Designing a nanobody against a mannose/fructose phosphotransferase IIA component

The surface covered by this nanobody was a largely helical patch on the mannose/fructose-specific IIA component of a Bacillota phosphotransferase system. Methionines and other nonpolar side chains lay at its center, with a tyrosine to one side and charged residues around the rim. All structures here were computed, and every effect reported came from a prediction of the interface, with nothing measured.

Target sequence: MKVIVVSHGSYARGLVDTAQMIAGEQEDLEAFGLEPEESVDTLREKIRESIEQTSEGEEVLILTDLFYGSPFNTVISLMSECDLYHVTGINLPLMMEVVMGRYAGKSAQEVCKDLLKAAPETVKDVRELYKEVEE

Starting nanobody: QVQLQESGGGLVQPGGSLRLSCAASGSLSNKNLVGWYRQVPGKERELVATIISGIYPYFADSARGRFTISRGNAKNTVYLQMNNLKPEDTAVYYCWSGNFKDRDDETWGQGTQVTVSS

The two are predicted to dock like this:
Amino acid sequence: MKVIVVSHGSYARGLVDTAQMIAGEQEDLEAFGLEPEESVDTLREKIRESIEQTSEGEEVLILTDLFYGSPFNTVISLMSECDLYHVTGINLPLMMEVVMGRYAGKSAQEVCKDLLKAAPETVKDVRELYKEVEE
Amino acid sequence: QVQLQESGGGLVQPGGSLRLSCAASGSLSNKNLVGWYRQVPGKERELVATIISGIYPYFADSARGRFTISRGNAKNTVYLQMNNLKPEDTAVYYCWSGNFKDRDDETWGQGTQVTVSS
């Protein structure tokens, strides 16, 4: 499956770079950022080109930063004409889930379900965790 | 070449716990995946848990929230802590190492039996 991360600014690039620092270089993993002065139409066409370069029969999973943000809405507009999966609110722990789920041969739908299950556990209050290990 | 040896399997009641250990005879530095598969008779081996590059733990759906995975300080030992065990966790558990860039670059242990039964 092809994975595309789309964000405001450099966030998507940072996520992809960090995921590859941990897991090693990943094929079919791309990042696009929307800069303040950049047109949404330009972003939309970059994403469309990436989708169109995807091999026949290969699924596309797109991951965006903020619900209702411009990157999110751009991907929504593409979903009406492209067959793709979309999850928003991506963070680094969830990127690691995607990388491993893809390696394990999971479908895009299975990965989306895994992300929803994992999401509540990706952010932890470390002060509360110390109380649990305190003896 | 690395050899993997499992230990810690056995019989346990439902709701119980077991800790599996895997000792490597050699360096795992060229493998970015180390973890555990399991096999129920008549089925294919399935991933249970792995540590990506010694940093990020990944779990199959059946293991999430019940199992934890860790490495020993010397990097030559991997542990699987299995809590709240269920009869469907009954399987042979294999220590395994792999490589994202080469799926054929795998090393397997000989397996340890885990049986969850009243």

Residues are numbered sequentially along each chain, without an antibody numbering scheme. At the start, the binder's CDR1 lay against target A23, M100 and Y103, its CDR2 stretched from target I22 across M96, E97 and M100, and its CDR3 covered target A23, V99, M100 and Y103. Each variant was built on the best design so far and compared with it.

1. The first variant was Y56->R/F100->Y. Binder Y56, in CDR2, had rested on target P93, M96 and E97, hydrogen bonding to the P93 backbone and to E97. Binder F100, in CDR3, had lain against target A23, V99, M100 and Y103. When binding was modelled, the result was a large loss. No reliable placement of the binder emerged. Losing one ring and adding a hydroxyl to another in mostly nonpolar surroundings could each have been costly.

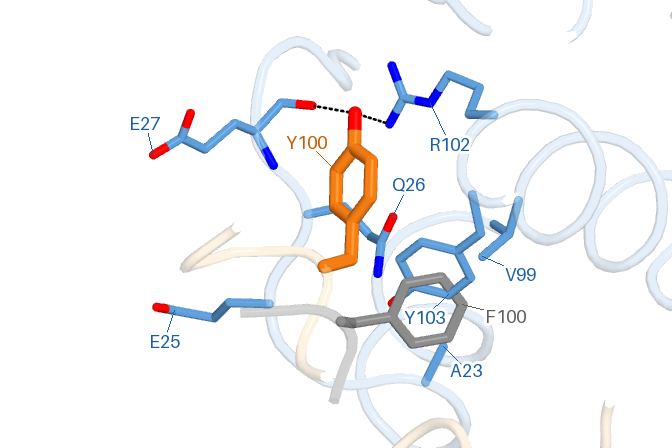
Binder F100->Y is shown near target A23, V99 and Y103, with the old side chain gray, the new one orange and target residues blue. Each close-up shows one of several predicted models, with close polar atoms joined by dashes; a bond that most other predictions lack is treated as absent in the text.

2. In Y58->W, the original CDR2 tyrosine had contacted target E97 and M100 and hydrogen bonded to target K106. The predicted outcome was a gain of affinity. The tryptophan still touched E97 and M100 but formed its hydrogen bond with E97, while nearby CDR2 contacts shifted around target I22 and M96. An indole offers a broad face and an NH donor, which plausibly suited a methionine next to a glutamate. The edit was kept.

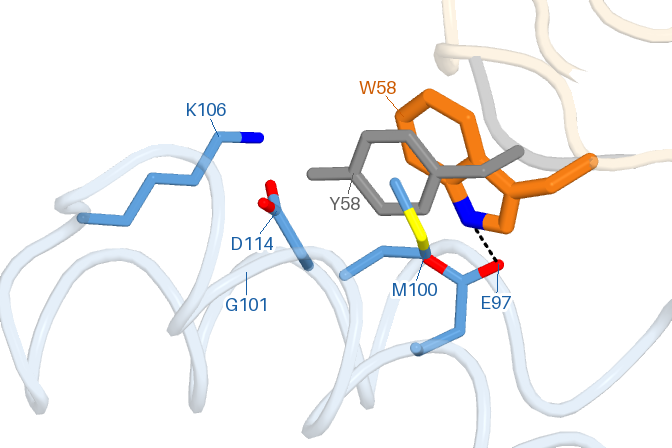
Binder Y58->W is shown with target E97, M100 and K106.

3. Next came N32->T/I52->V. Binder N32, in CDR1, had hydrogen bonded to the backbone of target A23, and I52, in CDR2, had touched target I22, A23 and M100. This variant showed better predicted binding. T32 sat against A23, and V52 added target M96 to its neighbors. Binder Y56 made hydrogen bonds to target P93 and E97, and framework L47 reached target Y103. Compact branched side chains may have let the loops settle closer, although neither edit was tested alone. Both were carried forward.

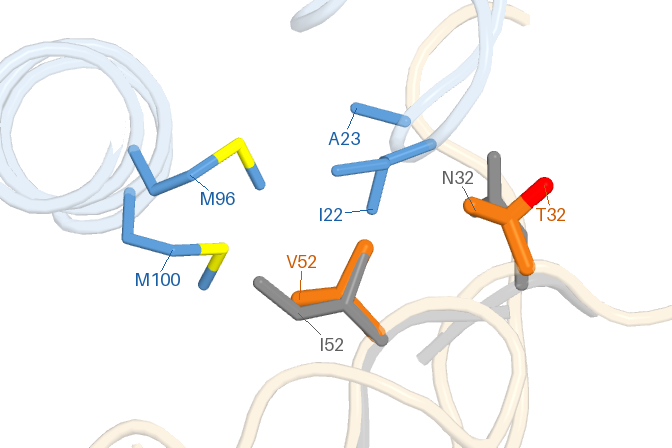
Binder N32->T/I52->V is shown with target I22, A23, M96 and M100.

4. The variant T50->M/F100->Y altered two neighbors of target M100. Binder T50, in CDR2, had touched that methionine, and F100 had also touched target A23, Q26, V99 and Y103. Modelled binding fell far below that of the best design so far. The binder found no dependable position. Crowding around the methionine was a possible cause, as was the added hydroxyl, but the two could not be separated.

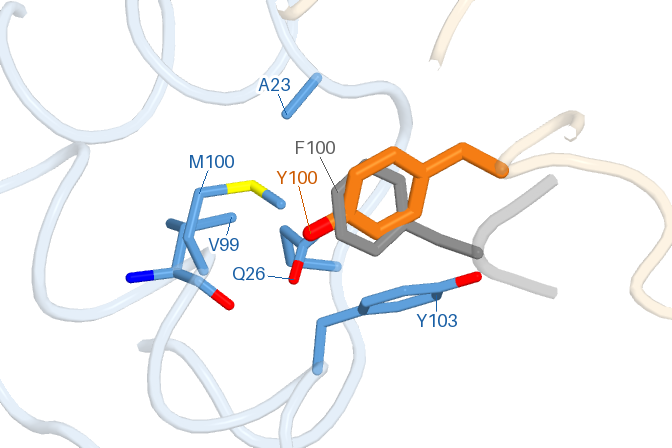
Binder F100->Y is shown among target A23, Q26, V99, M100 and Y103.

5. The edit D104->K reversed the charge of a CDR3 residue that had made no lasting contact with the target. The prediction was a loss of affinity. The lysine did not engage the target either, and the hydrogen bond from binder Y56 to the target P93 backbone disappeared. The contacts did not explain how the edit caused this.

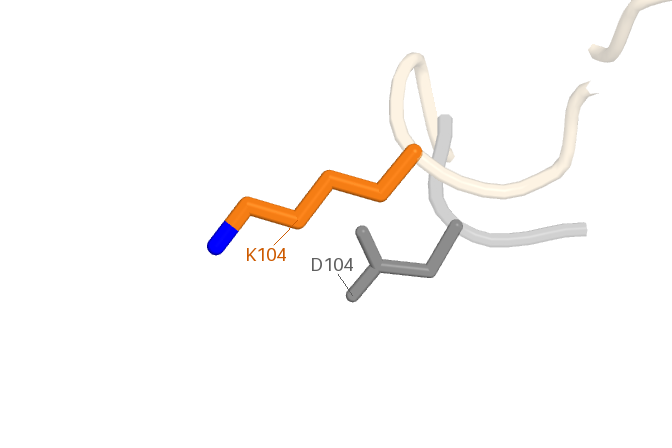
Binder D104->K is shown, with no target residue close enough to draw.

6. In I55->V, a methyl group was removed from a CDR2 residue that by then had no consistent target contact. The variant showed much poorer predicted binding. V55 only grazed target I22, while binder F100 lost its contact with target Q26 and binder K101 no longer rested on target E25. These distant changes hinted at a shift of the whole binder, but hardly accounted for so large a loss.

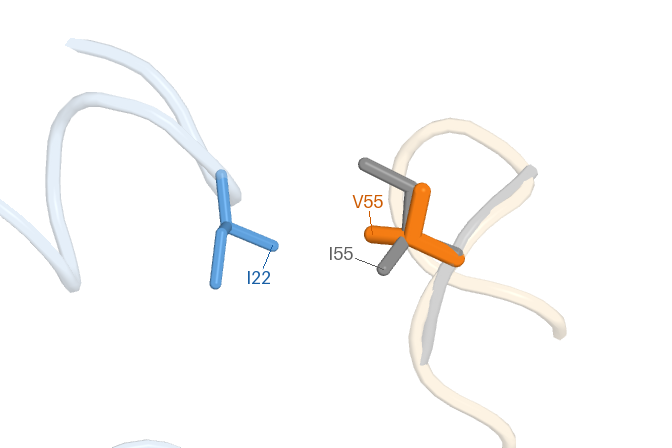
Binder I55->V is shown beside target I22.

7. The variant T32->W/T50->Y put large rings in place of two threonines, which had touched target A23 and M100 respectively. Binding was computed to be far weaker than for the best design so far. No trustworthy arrangement of the complex was found. Either site, or both, may have lacked room for an aromatic side chain.

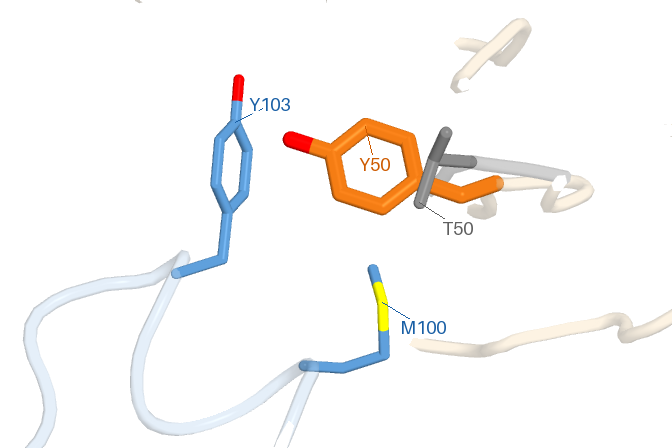
Binder T50->Y is shown with target M100 and Y103.

8. In T50->V/F100->H, the threonine had again been resting on target M100, and the phenylalanine on the patch from target A23 to Y103. The predicted outcome was a large loss of affinity. Once more the binder could not be placed with confidence. Valine is about the size of threonine, so suspicion fell on the smaller, more polar histidine, though the lost threonine hydroxyl could also have mattered.

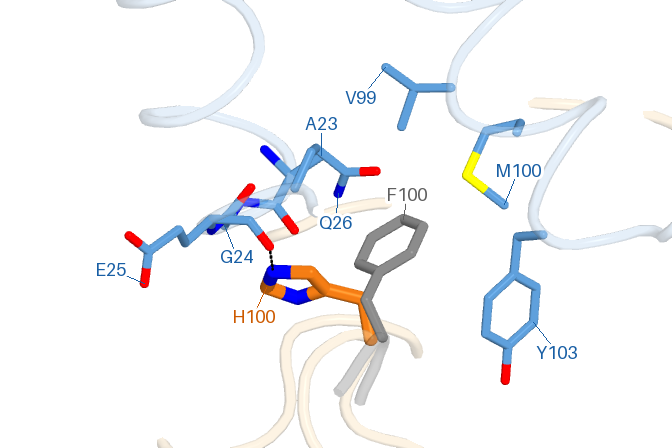
Binder F100->H is shown with target residues including A23, V99, M100 and Y103.

9. The variant S53->G/I55->V changed two CDR2 residues. Binder S53 had hydrogen bonded to the backbone of target I22, whereas I55 had no regular partner. It showed improved binding in the prediction. G53 only brushed I22, but V55 now lay against it, and binder V52 gave up its contact there. Since I55->V alone had fared badly on the same parent, the glycine made the difference, perhaps by letting the loop bend and bring valine onto the target. Both edits were kept.

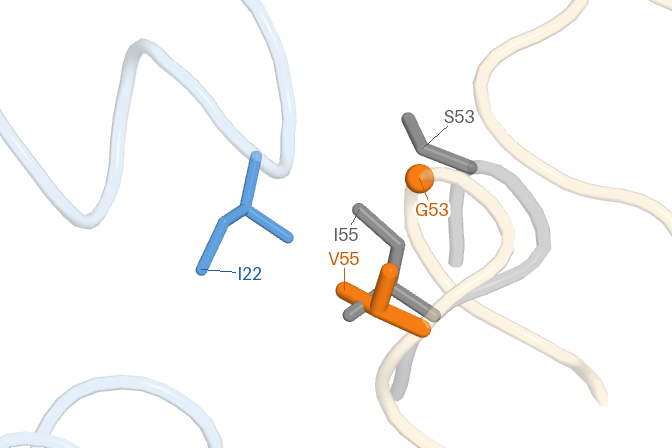
Binder S53->G/I55->V is shown beside target I22.

10. In G53->W/E106->L, the CDR2 glycine had lightly touched target I22, and the CDR3 glutamate had lightly touched target Y103. Modelled binding showed a large loss against the best design so far. No credible docking remained. Tryptophan may have been too bulky or restrictive at position 53, although the leucine could have contributed.

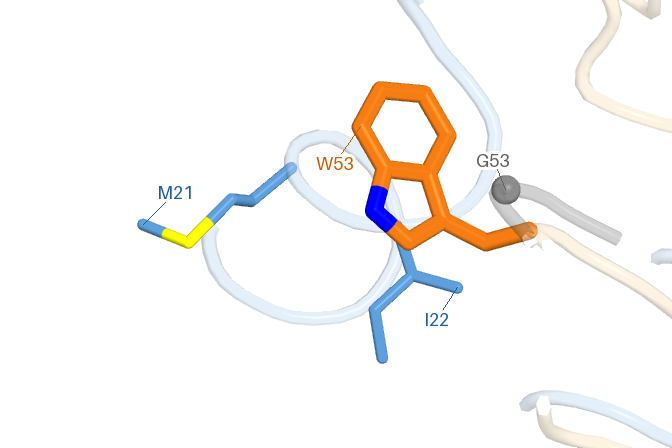
Binder G53->W is shown with target M21 and I22.

11. The edit D104->K was made again on the newer design, where the aspartate still had no stable target contact. This time the prediction was essentially no change in affinity. The lysine stayed out of the interface, and binder Y56 gained a contact with target P93. The charge reversal had helped on neither background, and it was not kept.

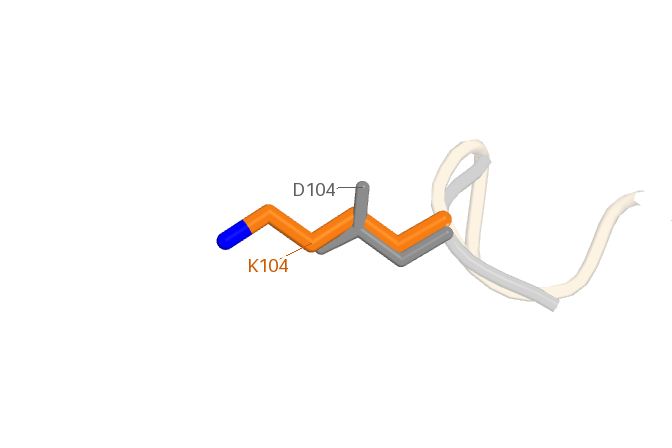
Binder D104->K is shown, with no target residue within drawing range.

12. The variant Y56->M/F100->I removed two rings. Binder Y56 had touched target M96 and E97 and hydrogen bonded to P93 and E97, while F100 had spanned target A23, Q26, V99, M100 and Y103. Predicted binding was much poorer. M56 retained only M96, and I100 only A23 and Y103. Binder T50 and V52 also lost target M100 and M96 respectively. Nonpolar character alone apparently could not replace the rings' shape and the tyrosine's hydrogen bonds.

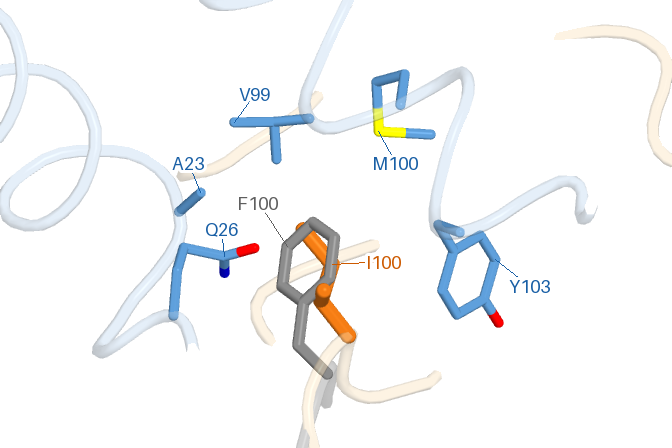
Binder F100->I is shown among target A23, Q26, V99, M100 and Y103.

13. In P57->L, the CDR2 proline between Y56 and W58 had made no persistent target contact. Computed binding was about level with the best design so far. Leucine made no steady contact either, and binder W58 lost its hydrogen bond to target E97, suggesting that this bond was not essential. The proline was retained.

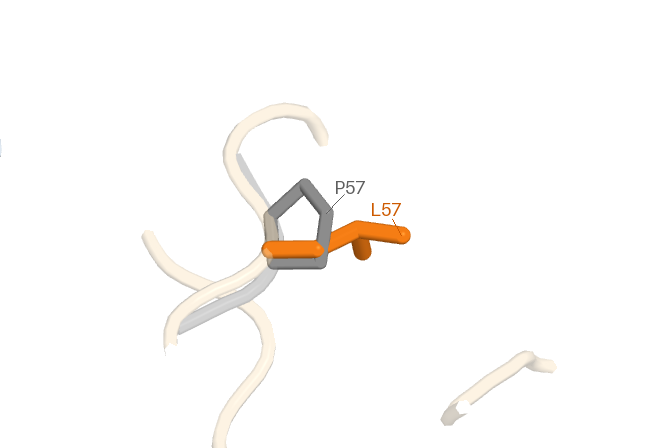
Binder P57->L is shown, with no target residue near enough to draw.

14. The variant L33->F/Y56->W enlarged two interface residues. Binder L33, in CDR1, had touched target M100 and Y103, and Y56 had held its place on target M96 and E97, with hydrogen bonds to P93 and E97. The predicted outcome was a large drop in affinity. F33 kept the same neighbors, while W56 reached target M100 but lost the hydrogen bonds. Binder T50 and V52 lost target M100 and M96 respectively, so the larger rings may have pushed their smaller neighbors away.

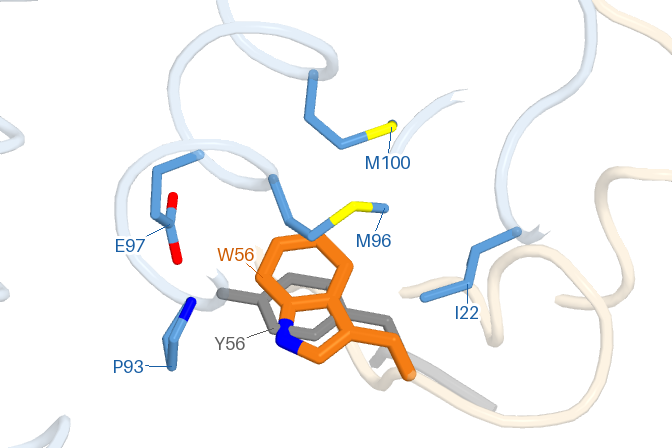
Binder Y56->W is shown with target I22, P93, M96, E97 and M100.

15. In N99->L/R103->W, both edits lay in CDR3. Binder N99 had skimmed target Y103, and binder R103 had rested against it. The variant showed poorer predicted binding. L99 still only skimmed the tyrosine, and W103 made no lasting target contact. The flexible arginine may have reached the ring in a way tryptophan could not, although neither edit was isolated.

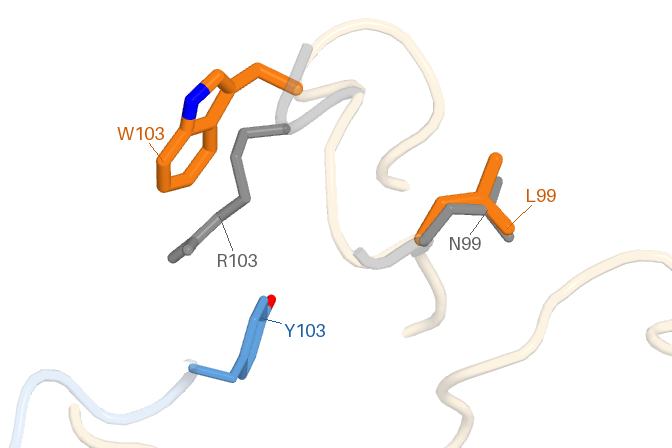
Binder N99->L/R103->W is shown with target Y103.

The best design overall came from variant 9 and carried N32->T/I52->V/S53->G/I55->V/Y58->W. It was predicted to bind far better than the start, with moderate confidence in the modelled interface.

Final nanobody: QVQLQESGGGLVQPGGSLRLSCAASGSLSNKTLVGWYRQVPGKERELVATIVGGVYPWFADSARGRFTISRGNAKNTVYLQMNNLKPEDTAVYYCWSGNFKDRDDETWGQGTQVTVSS

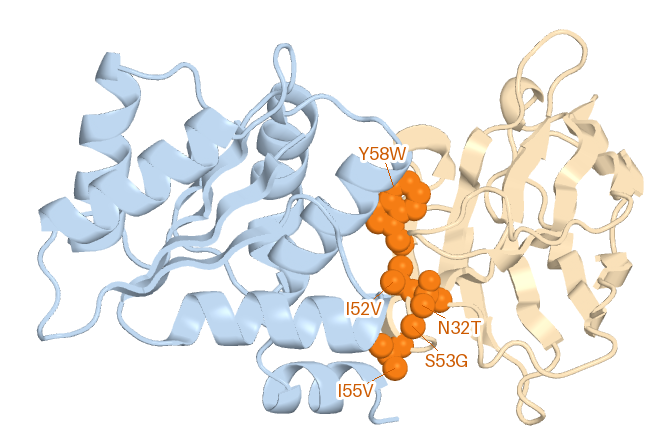
The final complex is shown with the target pale blue, the binder pale orange and side chains that differ from the start as orange spheres.

For this target, the predictions favored close coverage of M96, M100 and Y103, flanked by I22 and A23. On the binder, that meant phenylalanine at 100, a hydrogen-bonding tyrosine at 56 and tryptophan at 58, surrounded by modest side chains: T32, L33, T50 and V52. Valine at 55 was favored only together with glycine at 53. At the rim, binder R103 lay on target Y103, and binder D61, R64 and K101 formed salt bridges with target K106, E97 and E25 respectively, though these bridges were never tested directly. The predictions argued against replacing Y56 or F100 and against adding bulk at 32, 33, 50 or 53, with the caution that all of this evidence came from paired edits. Edits at 57 and 104, outside the interface, brought no predicted gain.